# Minibinder variants against the LLaBIII specificity domain protein

The target is the Type ISP restriction-modification enzyme LLaBIII C-terminal specificity domain-containing protein from Pseudomonadota.

Target sequence: MFYYVYGLLHSKDYRARYADNLCKELPRIPCVKSAEDFWMFVTAGRELGNLHVNYESVEPYPVTFKKGDPKLTDIPNPEKFYYVTEMKFAGNGKEKNKTTVIYNSNITITDIPKEAYEYIVNGKPALEWVMGRQCVKTDKKSGIVNDANCYAVETIGNPAYPLELFQRVITVSLETMKIVKNLPNLELRETEETS

Starting binder sequence: GAEAFVEEIKAENEAIVNAAIAKADDPDAEEDEKELKDALDDFIDALKKWLTTTDPSEESSLMAEALLKALEFEEKVFEFIFKHLPVHRHHHQ

The two are predicted to dock like this:
């Protein structure tokens, strides 16, 4: 959205006026490089916007299944097989292994790229935000249950949806970091005021 | 001109915010919804200042502020989406 909004700020009408004002006020070559950098940000913003809004359509990352590979397991009751109450990292409190996640008693995935945890949203990896939502939580005051499995079955019609969503956000996180790391530094005209 | 463009940007992003809020359908998200709407308002205000300034010496700093507010807004949108992924709500029996 930031990068998409950056492209919208560069609309045809405003871009023509803006680029002309930039060149008149910054007689050095920054206008050409600044305009090129603007187009790089616009392109990246469109790609990121499409990626994040359409996260449910992104291909699930092909994780390794240490236990419970759905392609190799007879699954007579998918709702029980995929049922998830809390996802956990392997290891203990001192030696947590974030590349291995215990999804439930039937399924453990491994070989999650460490780079997938580099996409930070509000101080926490996006992948860990998603991980925390694939659960069952009861509010003791109200008695209301938030249940990712019920959403998967009743609304989506796919008991594997919480697992697949986790795999999709691995892909989203990796692609996000690829796009972000290819961005140039943002150059602003205020740097001309330093002598 | 600039006022019409700002209203277009505002309308597009209000639609995104409202769709994300409706998809989450989460009564526990009220504070986060307010923060998201406030971030949009801050962005739109900064955008207006940049695009309506008549002082060329302010244009670069106002553009930087608008871009920073846009970044803050985008981060709030993504945070909201991932923090409030849809779940089914029901009473435990």
């Amino acid at each position: 959205m930031f990068y998409y909004v950056y492209g919208l700020l560069h609309s045809k009408d405003y871009r023509a006026r803006y680029a002309d004002n930039l060149c008149k006020e910054l007689p050095r070559i920054p206008c050409v490089k600044s305009a090129e950098d603007f187009w790089m940000f616009v392109t990246a913003g469109r790609e990121l916007g499409n990626l994040h809004v359409n996260y449910e359509s992104v291909e699930p990352y092909p994780v390794t299944f240490k236990k419970g590979d759905p392609k190799l397991t007879d699954i007579p009751n998918p709702e029980k097989f995929y049922y998830v109450t809390e996802m956990k990292f392997a290891g203990n409190g001192k030696e947590k292994n974030k590349t291995t996640v215990i999804y439930n008693s039937n399924i453990t995935i491994t070989d999650i790229p460490k780079e997938a945890y580099e996409y930070i949203v509000n101080g926490k990896p996006a992948l860990e935000w998603v991980m925390g939502r694939q659960c069952v939580k009861t509010d003791k005051k109200s008695g209301i249950v938030n249940d990712a499995n019920c959403y998967a079955v009743e609304t989506i019609g796919n008991p594997a949806y919480p697992l697949e969503l986790f795999q999709r956000v691995i892909t989203v996180s990796l692609e996000t970091m690829k796009i972000v790391k290819n961005l140039p530094n943002l150059e602003l005209r205020e740097t001309e005021e330093t002598s | 001109g600039a006022e019409a463009f700002v209203e277009e940007i505002k309308a597009e992003n209000e639609a995104i915010v409202n769709a994300a809020i409706a998809k989450a359908d989460d009564p526990d998200a009220e504070e986060d919804e307010k923060e998201l709407k406030d971030a949009l308002d801050d962005f739109i205000d900064a955008l207006k200042k940049w695009l309506t300034t008549t002082d060329p010496s302010e244009e670069s700093s106002l553009m930087a502020e608008a871009l920073l507010k846009a970044l803050e807004f985008e981060e709030k949108v993504f945070e909201f989406i991932f923090k409030h992924l849809p779940v089914h709500r029901h009473h435990h029996q």

All structures here are computed, and every effect on binding is a prediction drawn from them, not a measurement.

1. The first variant changes valine 77 to leucine in helix 3 of the starting binder, where the valine rests against target Met1. Predicted affinity is much higher, and this variant becomes the reference, the design on which further mutations are made and judged. Leu77 has no consistent target contact, but the binder repositions: its Lys23 hydrogen-bonds to target Tyr151, its Trp50 meets target Phe38 and its Phe82 reaches target Tyr119, while its Glu74 leaves target Phe2. The benefit is probably indirect, with the longer side chain altering how the helices sit.

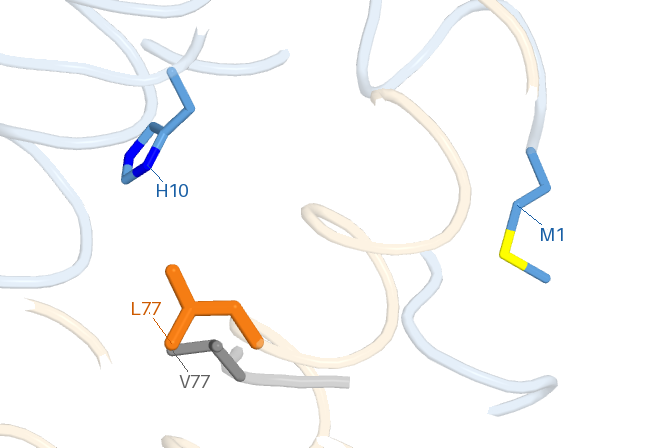
Valine 77 to leucine, with the old side chain in gray, the new one in orange, and target Met1 and His10 in blue. In every panel, a dashed line is a polar contact in that particular model; some don't hold up in repeat predictions, and the text doesn't count them.

2. Threonine 53, a binder loop residue with no lasting target contact, is mutated to glutamate. The variant comes out far behind in the prediction and is dropped. Glu53 finds no partner either, and a shift in pose removes the hydrogen bonds from binder Lys23 to target Tyr151 and from binder Glu79 to target Asn122. Binder Leu85 also parts from target Leu165. The mutation may disturb the loop and the placement of the adjoining helices.

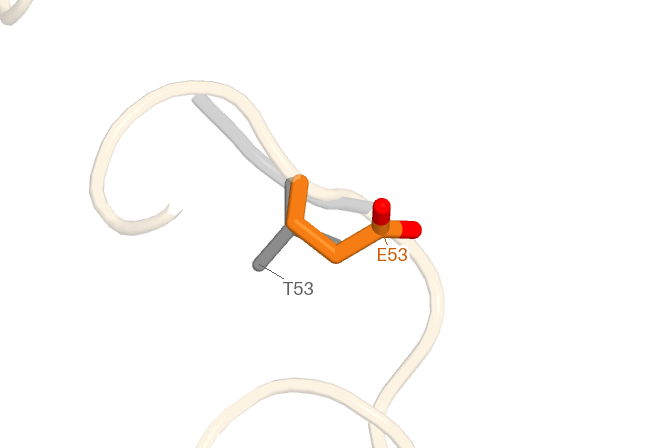
Threonine 53 to glutamate, with the old binder overlaid on the new pose and no target residue near enough to draw.

3. Leucine 85 to tryptophan alters the loop after binder helix 3. The leucine nestles among target Tyr55, Val130, Arg133 and Leu165, and its backbone hydrogen-bonds to that arginine. The mutation is predicted to impair binding, so leucine stays. Trp85 keeps these contacts and adds target Val169, but the binder moves and its Lys23 loses the hydrogen bond to target Tyr151. The indole may be too bulky to fit without displacing other parts of the interface.

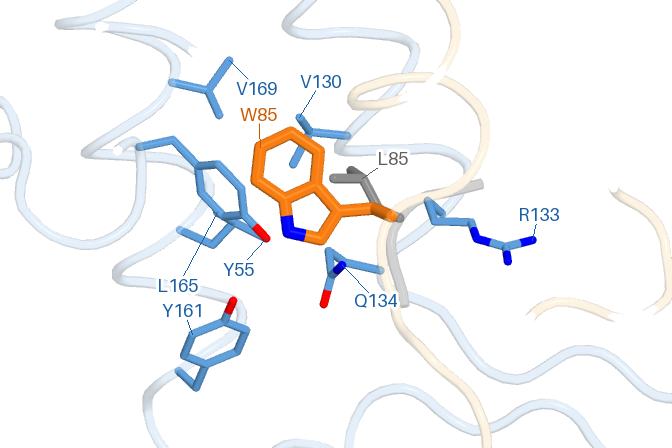
Leucine 85 to tryptophan, among target residues including Tyr55, Val130, Arg133, Leu165 and Val169.

4. In binder helix 3, leucine 71 lies against target Val5 and Tyr6 and is mutated to serine. Predicted affinity is about the same, and the reference stands. In an adjusted pose, Ser71 touches target Leu9, and binder Phe82 loses target Val130. Replacing a well-buried leucine with a small polar residue is usually costly, so this position probably contributes little in the current arrangement.

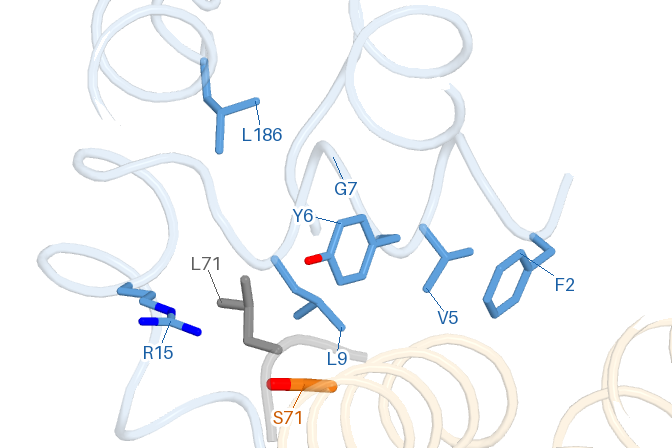
Leucine 71 to serine, with nearby target residues including Phe2, Val5, Tyr6 and Leu9.

5. The next mutation is isoleucine 81 to tyrosine, late in helix 3, where the isoleucine contacts target His52, Val53 and Tyr55. This variant underperforms in silico and is set aside. Tyr81 only grazes the same residues. As the binder resettles, its Phe5, Ile9 and Met63 pick up target Met1, Phe2 and Ile29, respectively, but its Trp50 loses target Phe38 and its Phe78 loses target Leu48. A compact, branched side chain seems to fit this patch better than a long aromatic one.

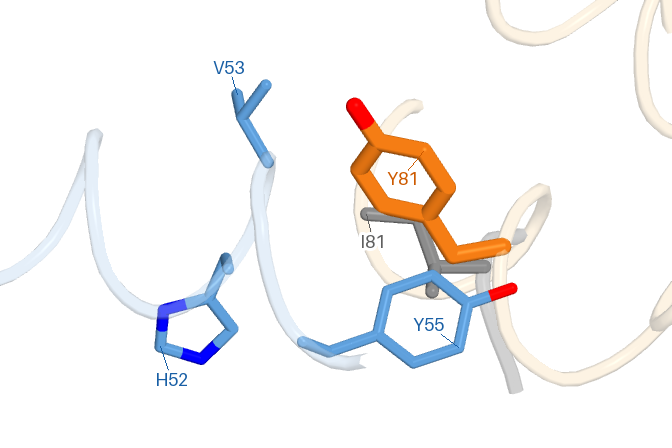
Isoleucine 81 to tyrosine, beside target His52, Val53 and Tyr55.

6. Serine 60, early in binder helix 3 and in marginal contact with target Thr191, is mutated to tyrosine. The variant comes out level in the prediction and is not carried forward. Tyr60 makes no stable target contact, and in the altered pose binder Phe82 and His91 lose target Val130 and Ile144, respectively. The ring apparently finds no surface to bury itself against.

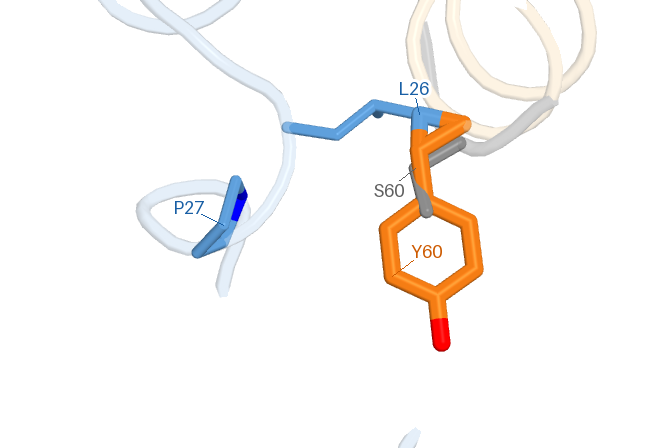
Serine 60 to tyrosine, with the old binder overlaid on the new pose and target Leu26 and Pro27 drawn.

7. Glutamate 12 to histidine changes a helix 1 residue that has no steady partner on the target in the reference. Predicted binding is essentially unchanged, and glutamate is retained. His12 also lacks a partner. The binder shifts so that its Glu59 meets target Tyr14 and its Ala64 meets target Ile29, while its Trp50 leaves target Phe38. These gains and losses may roughly cancel.

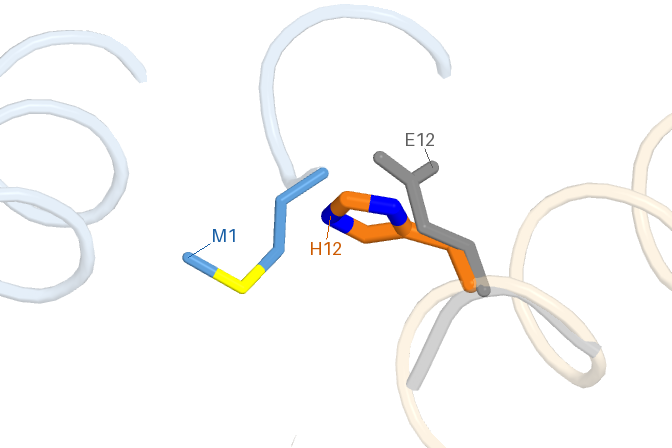
Glutamate 12 to histidine, with the old binder superimposed on the new pose and target Met1 drawn.

8. Serine 60 to glutamine returns to the helix 3 residue that brushes target Thr191. This variant outperforms the reference in silico and replaces it. Gln60 lightly touches target Val32, and with a change of pose binder Leu51 settles against target Trp39. Since tyrosine brings no gain here, size alone is an unlikely explanation. A flexible polar side chain may let the binder seat better, though so light a contact leaves the cause uncertain.

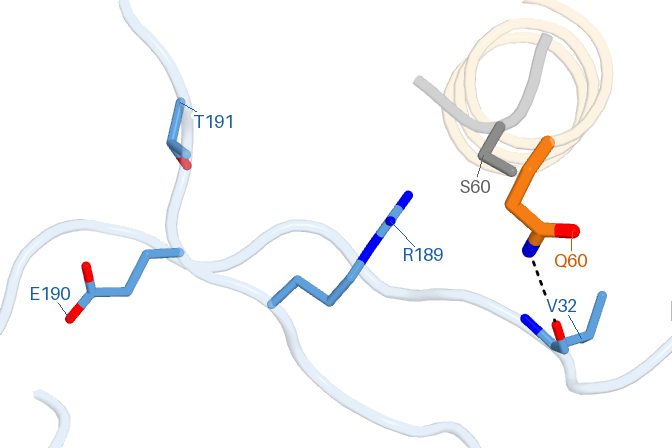
Serine 60 to glutamine, shown with target Val32, Arg189, Glu190 and Thr191.

9. Alanine 70, in the middle of binder helix 3 and without a regular target contact, is mutated to phenylalanine. The mutation is predicted to improve binding and joins Leu77 and Gln60 in the reference. Phe70 lies against target Phe41, Val42 and Gly45. Binder Ala64 gains target Ile29, binder Glu75 gains target Tyr4, and binder Ile16 trades target Val53 for Gly49. Glycine leaves a hollow on a helix surface, and the ring probably fills this one while burying the hydrophobic side chains beside it.

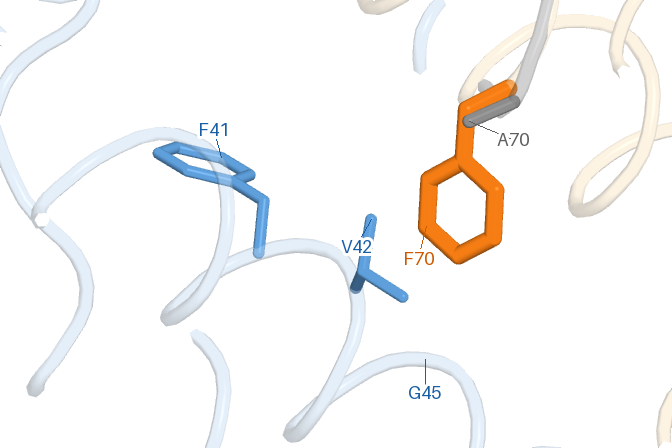
Alanine 70 to phenylalanine, shown with target Phe41, Val42 and Gly45.

10. Lysine 23 to leucine replaces a helix 1 residue that now leans on target Tyr55 and forms a salt bridge with target Glu56. The variant performs on a par with the reference in silico and is not adopted. Leu23 contacts target Val53 and Tyr55. Target Val53 also gains binder Ala19 but loses binder Ile81, and binder Val87 and His92 lose packing against target Asp147 and Val145, respectively. New hydrophobic contact may offset the missing salt bridge, which could be worth little if exposed to water.

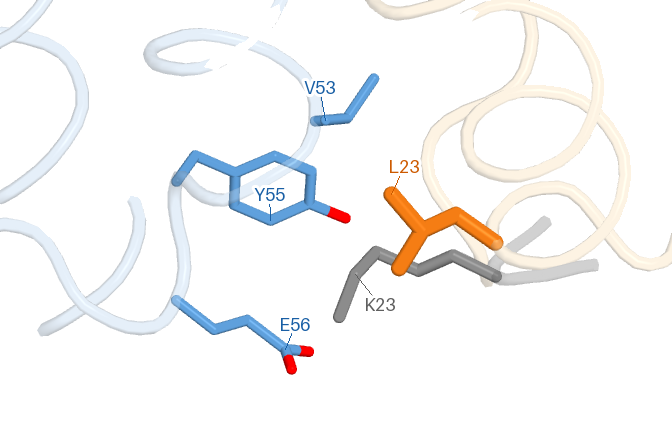
Lysine 23 to leucine, near target Val53, Tyr55 and Glu56.

11. Phenylalanine 82 to tyrosine adds a hydroxyl to a helix 3 ring surrounded by target His52, Tyr119, Val121, Ala126, Trp129, Val130 and Val169. Predicted affinity hardly moves, so phenylalanine remains. Tyr82 hydrogen-bonds to target His52 and keeps all these neighbors except Tyr119. Elsewhere, binder Ile16 gains target Asn50, binder Gln60 loses a hydrogen bond that the reference makes to the backbone of target Val32, and binder Glu75 and Glu79 lose target Tyr4 and Trp129, respectively. The new bond may only repay the cost of burying a polar group.

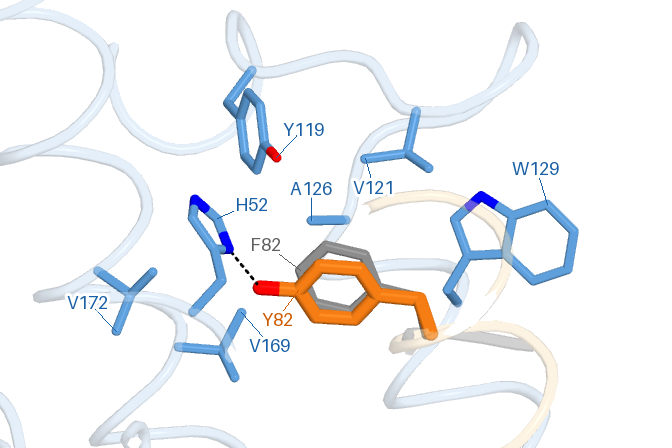
Phenylalanine 82 to tyrosine, among target residues including His52, Tyr119, Val121, Trp129 and Val169.

12. One helical turn earlier, binder phenylalanine 78 sits against target Leu48 and His52 and is mutated to leucine. The prediction puts this variant about even with the reference, which is kept. Leu78 holds on to target His52 but not Leu48. The bond from binder Gln60 to target Val32 and the contact of binder Glu75 with target Tyr4 are also lost. A smaller hydrophobic side chain appears to do most of the ring's job.

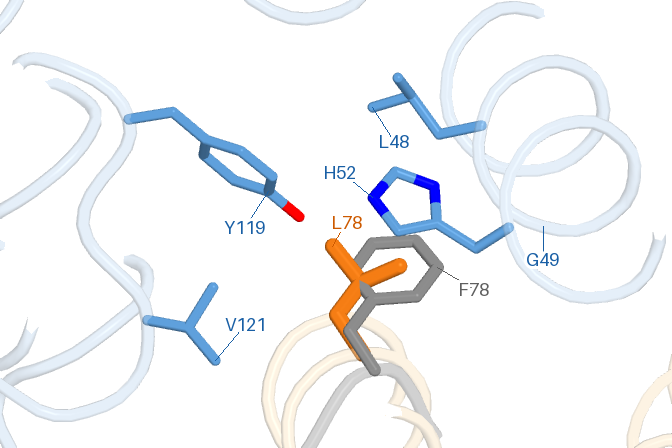
Phenylalanine 78 to leucine, with target Leu48, Gly49, His52, Tyr119 and Val121.

13. Glutamate 12 to glutamine removes a charge from binder helix 1, where the glutamate now forms a salt bridge with target Arg46. The mutation is predicted to be neutral for binding and is left out. Gln12 hydrogen-bonds to the same arginine, while binder Gln60 loses its bond to target Val32 and binder Ala64 leaves target Ile29. An uncharged polar partner seems to serve the arginine about as well as an acidic one.

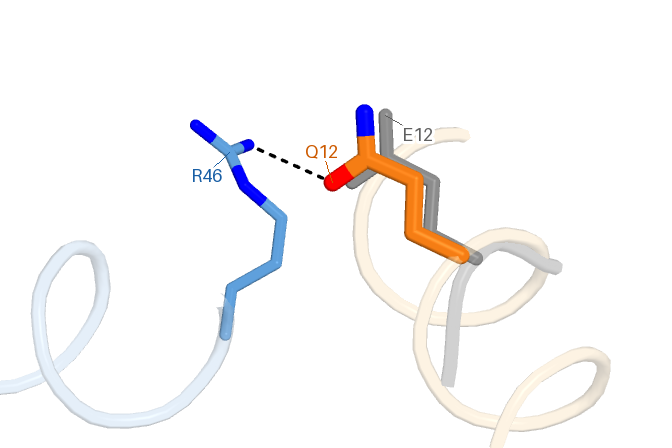
Glutamate 12 to glutamine, next to target Arg46.

14. Glutamate 75 to glutamine makes the same substitution in binder helix 3. Here the glutamate hydrogen-bonds to the target backbone at Phe2 and Asn122 and touches target Tyr4. Predicted affinity is similar, and the reference is unchanged. Gln75 instead contacts target Tyr6 and His10, hydrogen-bonding to the histidine, and binder Glu79 loses target Trp129. This region of the target appears to offer alternative polar partners of comparable value.

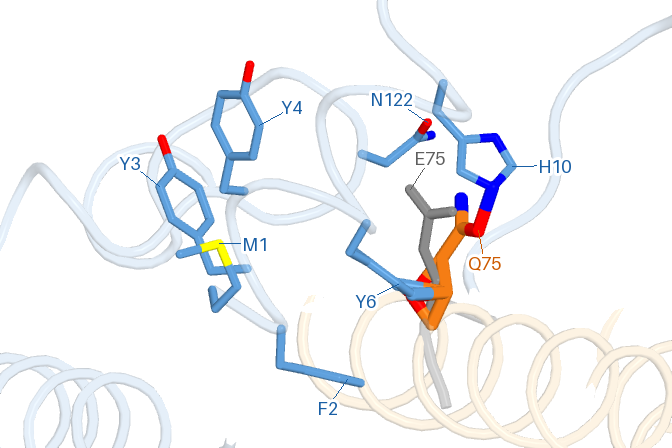
Glutamate 75 to glutamine, with target residues including Phe2, Tyr4, Tyr6, His10 and Asn122.

15. Phenylalanine 78 to tryptophan enlarges the binder ring that contacts target Leu48 and His52. Predicted affinity is lower, and phenylalanine is kept. Trp78 retains those partners and reaches target Tyr119 and Val121, and binder Leu71 gains target Met1. However, binder Glu75, Glu79 and Leu85 lose target Tyr4, Trp129 and Leu165, respectively. Given that leucine is tolerated here, the likely problem is bulk: the indole may crowd the site that binder Phe82 already occupies.

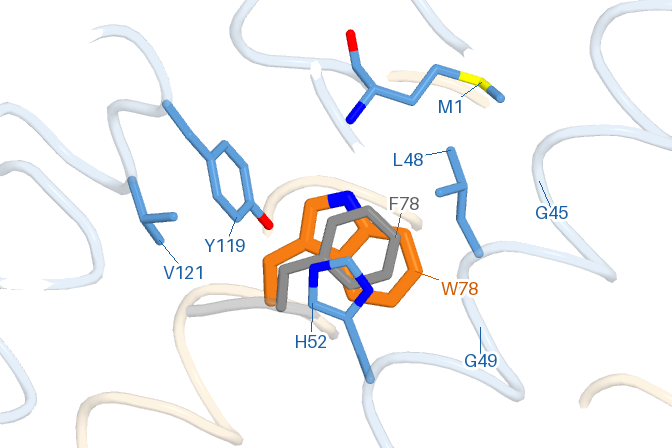
Phenylalanine 78 to tryptophan, with target residues including Leu48, His52, Tyr119 and Val121.

The best design overall is variant 9, which combines valine 77 to leucine, serine 60 to glutamine and alanine 70 to phenylalanine. Its predicted affinity is much higher than that of the starting binder, and its interface is modeled with confidence.

Final binder sequence: GAEAFVEEIKAENEAIVNAAIAKADDPDAEEDEKELKDALDDFIDALKKWLTTTDPSEEQSLMAEALLKFLEFEEKLFEFIFKHLPVHRHHHQ

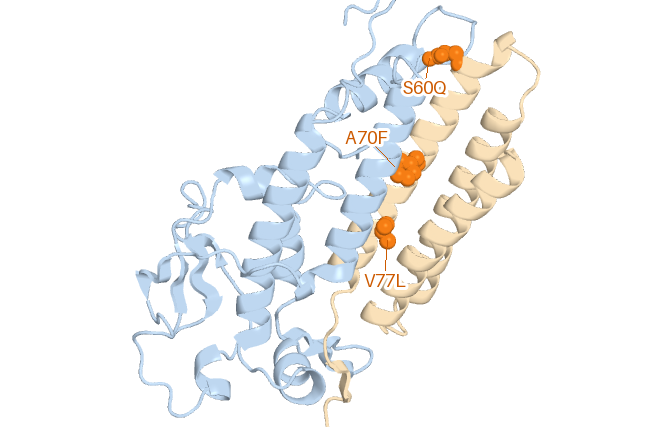
The whole final complex, with the target in pale blue, the binder in pale orange and the side chains that differ from the start as orange spheres.

The predictions favor a binder that presents a long hydrophobic face along helix 3 and the loop after it. Phenylalanine is preferred to alanine at binder position 70, over target Phe41, Val42 and Gly45. Position 78 accepts phenylalanine or leucine beside target His52, and position 82 accepts phenylalanine or tyrosine in the pocket around target Val121, Trp129 and Val169. Aliphatic side chains are favored at binder Ile81 and Leu85, both next to target Tyr55. Leucine at binder position 77 and glutamine at 60 are also preferred, perhaps through their effect on the overall pose.

In the final model, binder Leu47, Trp50, Met63 and Leu67 gather around target Phe38, and binder Phe5, Ile9 and Leu51 help cover target Trp39. In the binder's tail, His88, His90 and His92 pair backbone to backbone with target Asp147, Val145 and Gly143. No variant mutates these binder residues, so their side-chain preferences remain untested. Binder positions 12, 23, 71 and 75 tolerate the substitutions tried, and neither the salt bridge to target Arg46 nor the one to target Glu56 appears essential when another contact replaces it.

The predictions disfavor tryptophan at binder positions 78 and 85, tyrosine at 81 and, most strongly, glutamate in place of the loop residue Thr53. They favor added bulk where a small residue faces an unfilled hydrophobic patch, and restraint where a side chain already fits.